The target is calmodulin from leotiomyceta.

Target sequence: MPYQRKNSAAKQPAKRRSKLAKENDISADEEAEIREAFDLFASQDDEKDGRISRNDVRRCLIALNAPPANNADLQELLEVADPENAGWVPFEHFLPVAALQLNRAKGDEDEERQQEEVDKAYNLFVKGQDRPITIADLKRISKELREDVPDNVLKDMIREATGGSLGGVGKEDFESVMRRAGVFG

Starting minibinder sequence: ELEKLRKILSKAFKTTIEEFIFVEAGDKDDSDADDFRRDLIFHLWKGALAFLKEIEEEKKEKKK

Predicted structure:
């Protein structure tokens, strides 16, 4: 069977993470990226040096490609970053908010990629048609493999995927059976 | 090449089917037989997908 890897990026020795990065479940590289975005908006006022304004929190998150979903979400993030409503946010208060948003954005991208993989695989079985996988589809595949698969085995494949029905394997059932078999993740 | 891969996948599929028939004949006639049967079914699903992916890749290469 061909080996498939979903994460094909080259491995490197892990950089040592700061305590703050560890506590917020991000890498040292991600912390550096957050610092870089933060510094773009940091105040040059001597009394406020090294802090961003409350109004700049959204702009920093946009620069990180991790914007809040809407204004209500932004207000919740601001309560975490500036709970006393001081108007200014130090890095140590901004980083948890930025880490949350980066991890949320990564989860959204992974879910979308997974769904695309499921859709592509399903379409191979039904040849792009909008219908469930049937015993006829499985028979076609077995003949192309040059195997004479008994109908009872093909029916068992369908029953396992559907939870007992022979009415055909829909996309949801297909994803479920393939995940149980160790595909998609 | 695709024919080599087809033969490999076909052999794996045939072995799985023979094991399925063996279990159904009752030579492993206990409560663990259902788990073994389910594992064989999973292998059949994986093998079918792997085969379909190889066919699709060959079609793309022939269009060069």
């Amino acid at each position: 069977m061909p080996y498939q890897r979903k994460n094909s990026a080259a491995k490197q020795p892990a950089k040592r993470r700061s305590k703050l990065a560890k506590e917020n479940d991000i890498s040292a590289d991600e912390e550096a990226e957050i610092r870089e975005a933060f510094d773009l908006f940091a105040s040059q006022d001597d009394e406020k040096d090294g802090r961003i304004s409350r109004n700049d929190v959204r702009r920093c998150l946009i620069a990180l490609n991790a914007p809040p979903a809407n204004n209500a979400d932004l207000q919740e993030l601001l309560e975490v970053a500036d709970p006393e409503n001081a108007g200014w946010v130090p890095f140590e208060h901004f980083l948890p908010v930025a880490a949350l948003q980066l991890n949320r954005a990564k989860g959204d991208e992974d879910e979308e990629r997974q769904q695309e993989e499921v859709d592509k695989a399903y379409n191979l079985f039904v040849k792009g048609q909008d219908r469930p996988i049937t015993i006829a589809d499985l028979k076609r595949i077995s003949k192309e493999l040059r195997e004479d698969v008994p109908d009872n085995v093909l029916k068992d494949m369908i029953r396992e995927a559907t939870g007992g029905s022979l009415g055909g394997v829909g996309k949801e059932d297909f994803e479920s059976v393939m995940r149980r078999a160790g595909v998609f993740g | 090449e695709l024919e080599k891969l087809r033969k490999i996948l076909s052999k794996a599929f045939k072995t799985t089917i023979e094991e399925f028939i063996f279990v159904e004949a009752g030579d492993k006639d206990d409560s663990d037989a259902d788990d073994f049967r389910r594992d064989l079914i999973f292998h059949l699903w994986k093998g079918a997908l792997a085969f379909l992916k190889e066919i699709e890749e060959e079609k793309k290469e022939k269009k060069k």

All structures and effects on binding described here were computed, and are plausible predictions rather than measurements.

## Variant 1: S10G, L49Y

In the binder's first helix, Ser10 hydrogen-bonded to target Glu147 and the Leu145 backbone; in its second, Leu49 lay against target Ala121, Phe125 and Met178. The pair was flagged as probably neutral for predicted affinity and was not kept. Gly10 lost the hydrogen bonds, while Tyr49 also reached target Leu124, Val183 and Phe184, so a loss and a gain may have cancelled.

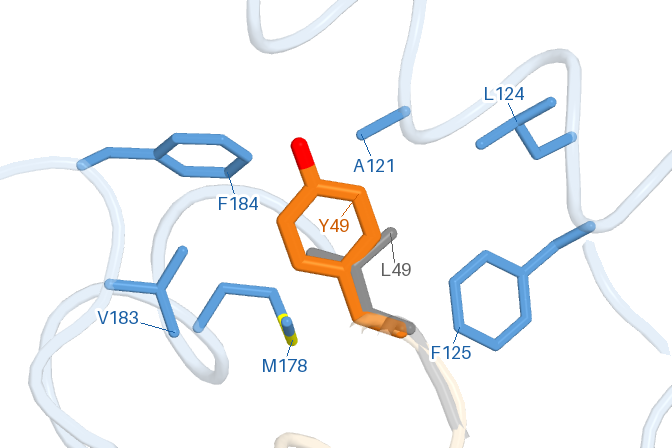
L49Y beside target Ala121, Phe125, Met178 and Phe184, with the old side chain gray, the new one orange and target residues blue. The close-ups each come from a single predicted structure, whose polar contacts are dashed; some don't hold up in repeat predictions, and the text doesn't count them.

## Variant 2: I41M, L44P

Both second-helix residues touched target Met157, and Ile41 also met Asp156 and Glu160. Given these mutations, binding was expected to diminish, and the parent sequence stood. The variant could not be placed reliably on the target. Proline probably disrupted the helix, although its effect was not isolated.

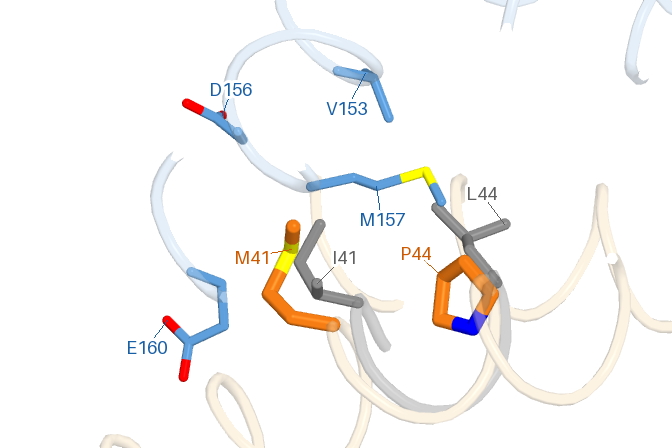
I41M and L44P with target Val153, Asp156, Met157 and Glu160.

## Variant 3: L49K, E56R

Binder Leu49 occupied the target's Ala121, Phe125 and Met178 patch, and Glu56, two turns along, rested on target Leu124. The predictions suggested a far less potent binder, and both mutations were dropped. No dependable pose emerged, but burying a lysine's charge among nonpolar side chains was a likely cost.

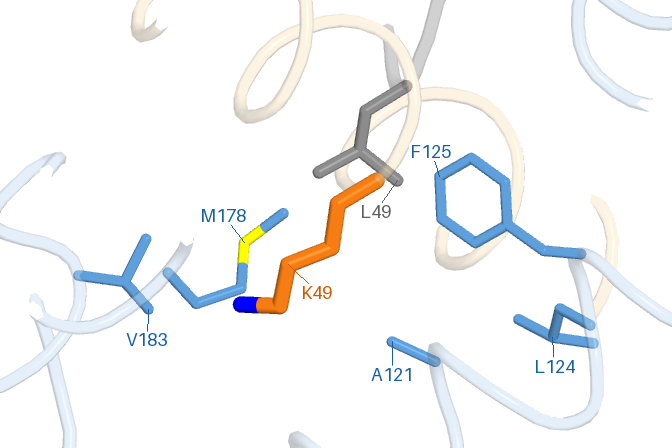
L49K with target Ala121, Leu124, Phe125 and Met178.

## Variant 4: K46R

Lys46, in the second helix, touched target Ala181 and Val183 and hydrogen-bonded to the Ala181 backbone. K46R yielded a binder predicted to match the parent sequence, which was retained. Arginine preserved the charge, the hydrogen bond and the Val183 contact, probably explaining the tie.

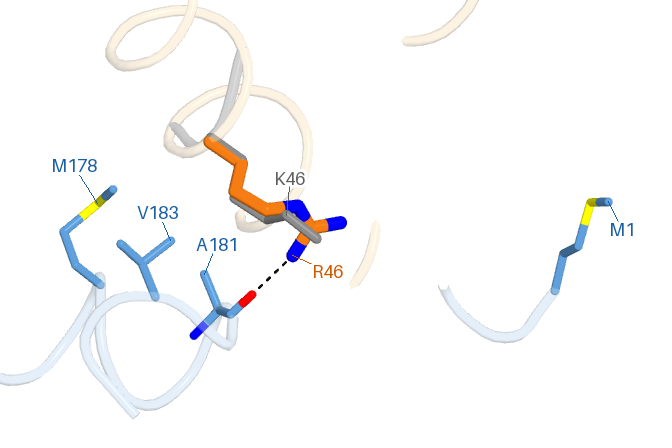
K46R with target Met178, Ala181 and Val183.

## Variant 5: E3D, F13Y, L44E

In the first helix, Glu3 had no steady partner and Phe13 lay on target Leu145 and Val149; binder Leu44 touched target Met157. The set was flagged for a predicted affinity loss and discarded. Tyr13 exchanged target Val149 for Glu147, and Glu44 sat against target Val149 and Met157. Added polarity on this greasy surface may have outweighed a new salt bridge from binder Arg37 to target Asp156.

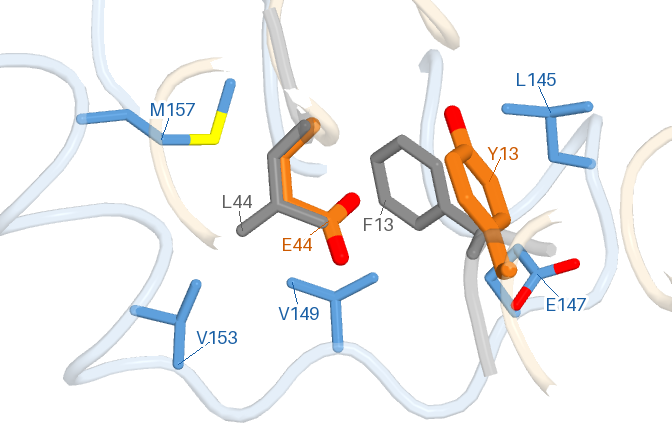
F13Y and L44E with target Leu145, Glu147, Val149 and Met157.

## Variant 6: I17L, E54T

Ile17, in the first helix, touched target Val149, while Glu54, in the second, made no lasting contact. With both mutations, improved binding was expected, and this became the parent sequence.

The pose shifted: Leu17 reached target Val153 as well as Val149, and Thr54 grazed target Ile62. Binder Leu5 gained contacts with target Phe41 and Arg59, and binder Glu1 with Arg59. Broader nonpolar packing plausibly helped, but neither mutation was tested alone.

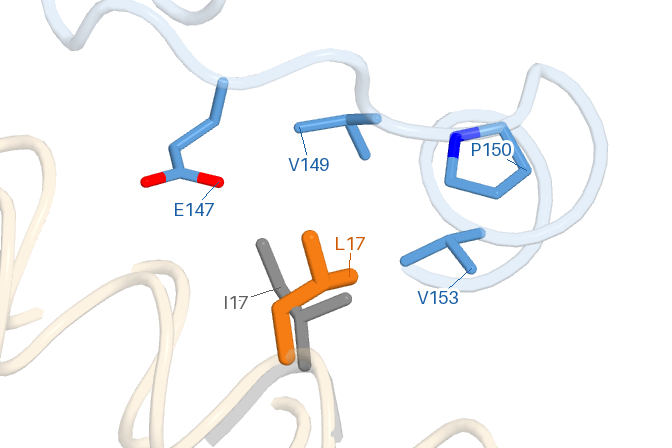
I17L with target Val149, Pro150 and Val153, the old binder laid onto the new pose.

## Variant 7: E1P, L44K

Glu1, at the binder's tip, touched target Arg59 and hydrogen-bonded to it through its own backbone; binder Leu44 still met target Met157. These mutations were predicted to render the binder far less potent than the parent sequence and were not kept. Pro1 only brushed Arg59, Lys44 remained against Met157, and binder Leu17 lost target Val153. As with glutamate earlier, a charge at position 44 probably suited its nonpolar surroundings poorly, though Pro1 may have contributed.

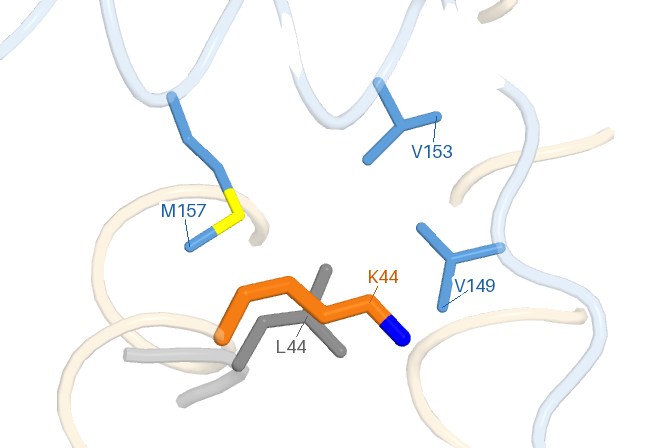
L44K with target Val149, Val153 and Met157.

## Variant 8: K14A, F51A

Lys14, in the first helix, leaned on target Glu147, and Phe51, in the second, covered target Glu144 and Leu145. Trimming both yielded a much looser binder in the prediction, so the parent sequence stayed. Ala14 scarcely reached Glu147, and Ala51 held only Leu145. The pose moved, separating binder Leu5 from target Phe41 and Arg59. Lost side-chain bulk at either site could have been responsible.

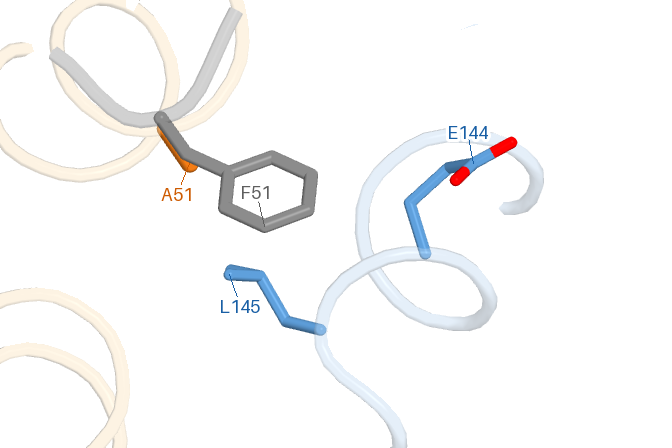
F51A with target Glu144 and Leu145.

## Variant 9: L5V, D35W, T54F

Binder Leu5 contacted target Phe41, Arg59 and Ile62. In the second helix, Asp35 had no steady partner and Thr54 grazed Ile62. The flag here was for little change in predicted affinity, and nothing was carried forward. Val5 kept only Arg59, and neither new aromatic ring added packing. Polar gains, including a salt bridge from binder Glu3 to target Arg146, may have offset the smaller valine.

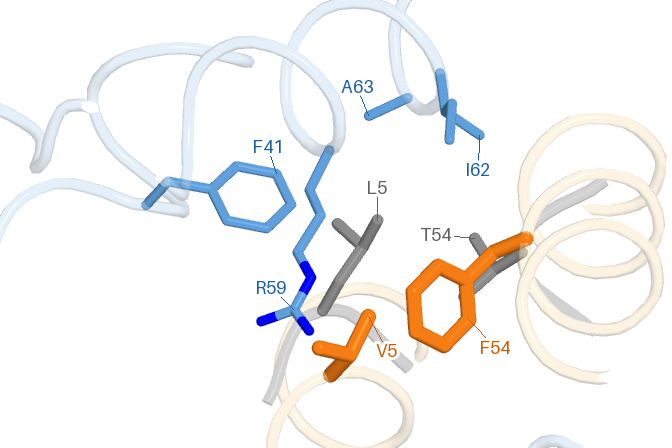
L5V and T54F with target Phe41, Arg59, Ile62 and Ala63.

## Variant 10: A48L

Ala48, in the second helix, touched target Phe125. Given A48L, tighter binding was expected, and the variant became the parent sequence. Leucine kept Phe125 and extended to target Ile141, probably filling hydrophobic space that alanine's methyl group left empty. Some first-helix contacts also rearranged, with binder Arg6 gaining target Leu145, but the improvement traced to this single mutation.

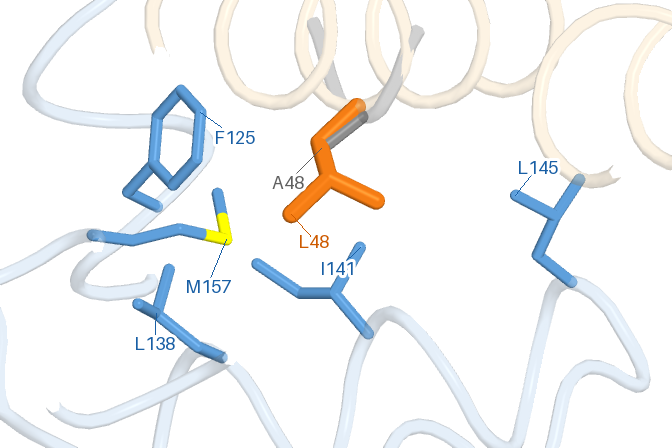
A48L with target Phe125, Leu138, Ile141 and Leu145.

## Variant 11: E24K, D35R, E58V

Binder Glu24 sat near the like charge of target Asp156, binder Asp35 lacked a partner, and binder Glu58 formed salt bridges with target Arg58 and Arg59. The mutations left the binder about as potent as the parent sequence in the prediction and were not adopted. Lys24 paired with Asp156, Arg35 stayed unengaged and Val58 merely skimmed Arg59, so one electrostatic benefit may have replaced another.

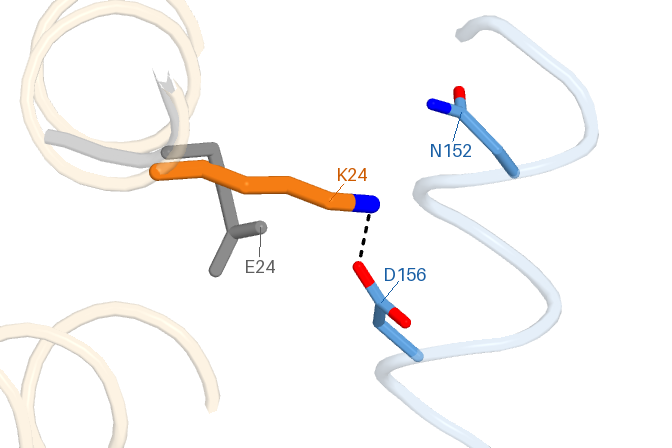
E24K with target Asn152 and Asp156.

## Variant 12: F13E, L49M

Binder Phe13 lay across target Leu145, Glu147 and Val149, and binder Leu49 against target Ala121, Phe125 and Met178. Together the mutations yielded far looser predicted binding and were dropped. There was no trustworthy pose to inspect. Methionine is a mild replacement for leucine, so the likelier cause was exchanging a ring for an acid beside Glu147 and its nonpolar neighbors.

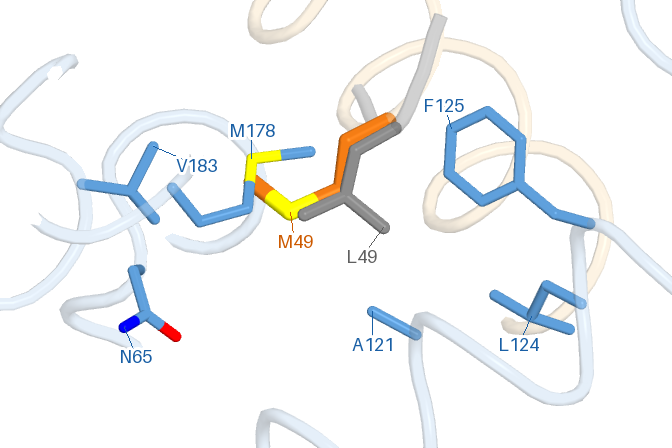
L49M with target Ala121, Leu124, Phe125 and Met178.

## Variant 13: I21V, E61D

Ile21, in the first helix, lightly touched target Pro150 and Val153, while Glu61, near the binder's end, formed salt bridges with target Arg58 and Arg59. The pair was flagged as making little difference to predicted affinity, and the parent sequence stood. Val21 just reached Val153 and Asp61 lost the bridges, suggesting that these peripheral contacts contributed little.

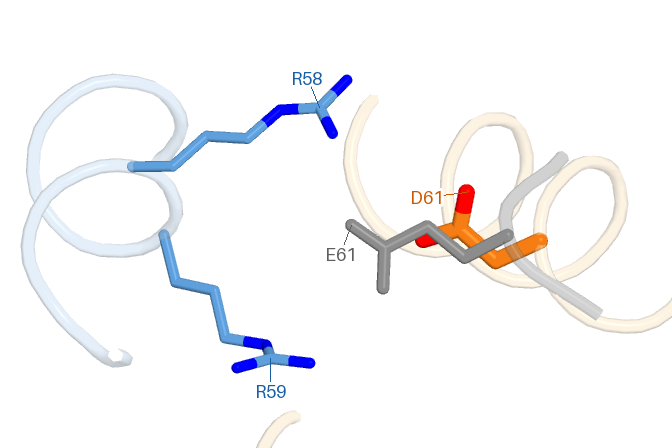
E61D with target Arg58 and Arg59.

## Variant 14: E1S, K14R, I55R

Binder Lys14 rested on target Glu147, while neither Glu1 nor second-helix Ile55 had a steady contact in the parent sequence. Given all three mutations, binding was expected to improve, and they were carried forward.

Ser1 remained free, but Arg14 formed a salt bridge with Glu147, and Arg55 formed one with target Glu144 despite the nearby positive charge of target Arg140. Pairing with these acids probably helped, though the individual contributions were unresolved.

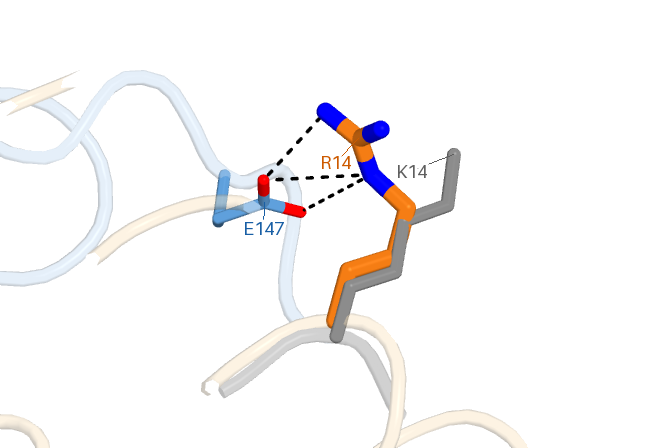
K14R with target Glu147.

## Variant 15: L5R, R6L, F51I

Binder Leu5 touched target Phe41 and Arg59. Its neighbor Arg6 lay against target Leu145 and Arg146, hydrogen-bonding to the Leu145 backbone, and binder Phe51 covered target Ile141, Glu144 and Leu145. The mutations were predicted to render the binder less potent and were discarded. In a shifted pose, Arg5 and Leu6 had no stable contacts and Ile51 retained only Leu145. A weaker hold around that target residue was a plausible cause.

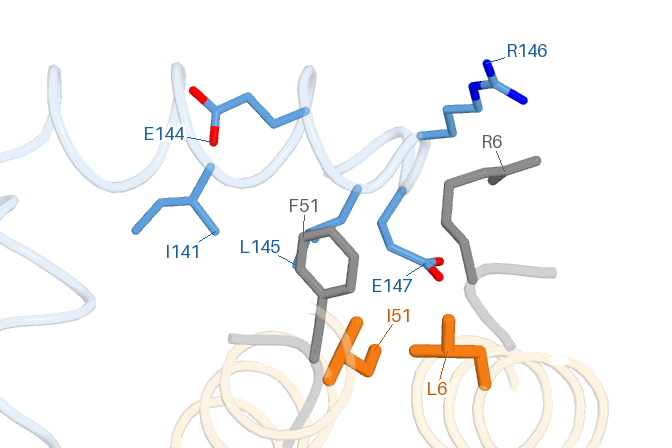
F51I and R6L with target Ile141, Glu144, Leu145 and Arg146.

## Final design and target preferences

Variant 14 was the best design, carrying E1S, K14R, I17L, A48L, E54T and I55R. Its predicted binding was far better than the start's, with a confidently modelled interface.

Final sequence: SLEKLRKILSKAFRTTLEEFIFVEAGDKDDSDADDFRRDLIFHLWKGLLAFLKTREEEKKEKKK

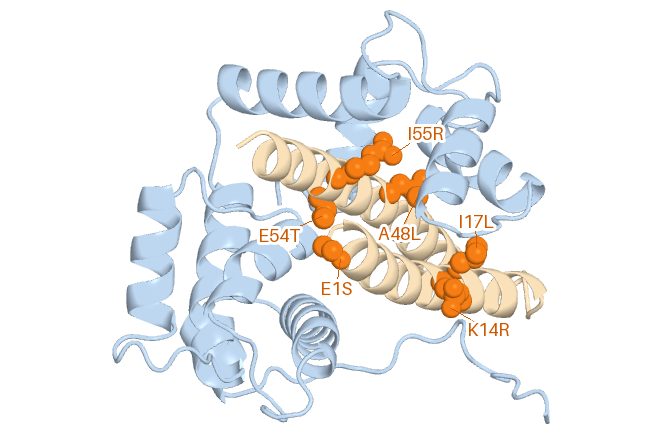
The final complex, with the target pale blue, the binder pale orange and side chains that differ from the start as orange spheres.

The predictions favored a large hydrophobic face on the binder's second helix. Trp45 sat among target residues including Phe125, Leu138, Met157 and Phe174, supported by binder Ile41, Phe42 and Leu52; of these, only Ile41 was ever mutated. Leucine in place of alanine at 48 was the one isolated gain. Combined mutations pointed toward leucine at 17 and 44, phenylalanine at 13 and 51, and leucine at 49, where tyrosine also appeared tolerable.

At the rim, the predictions favored arginines at binder positions 14 and 55, facing target Glu147 and Glu144, while variants altering binder positions 21, 24, 35, 46, 58 and 61 made little net difference. They disfavored variants that put charge at 13, 44 or 49, introduced proline within the second helix, or removed the ring at 51.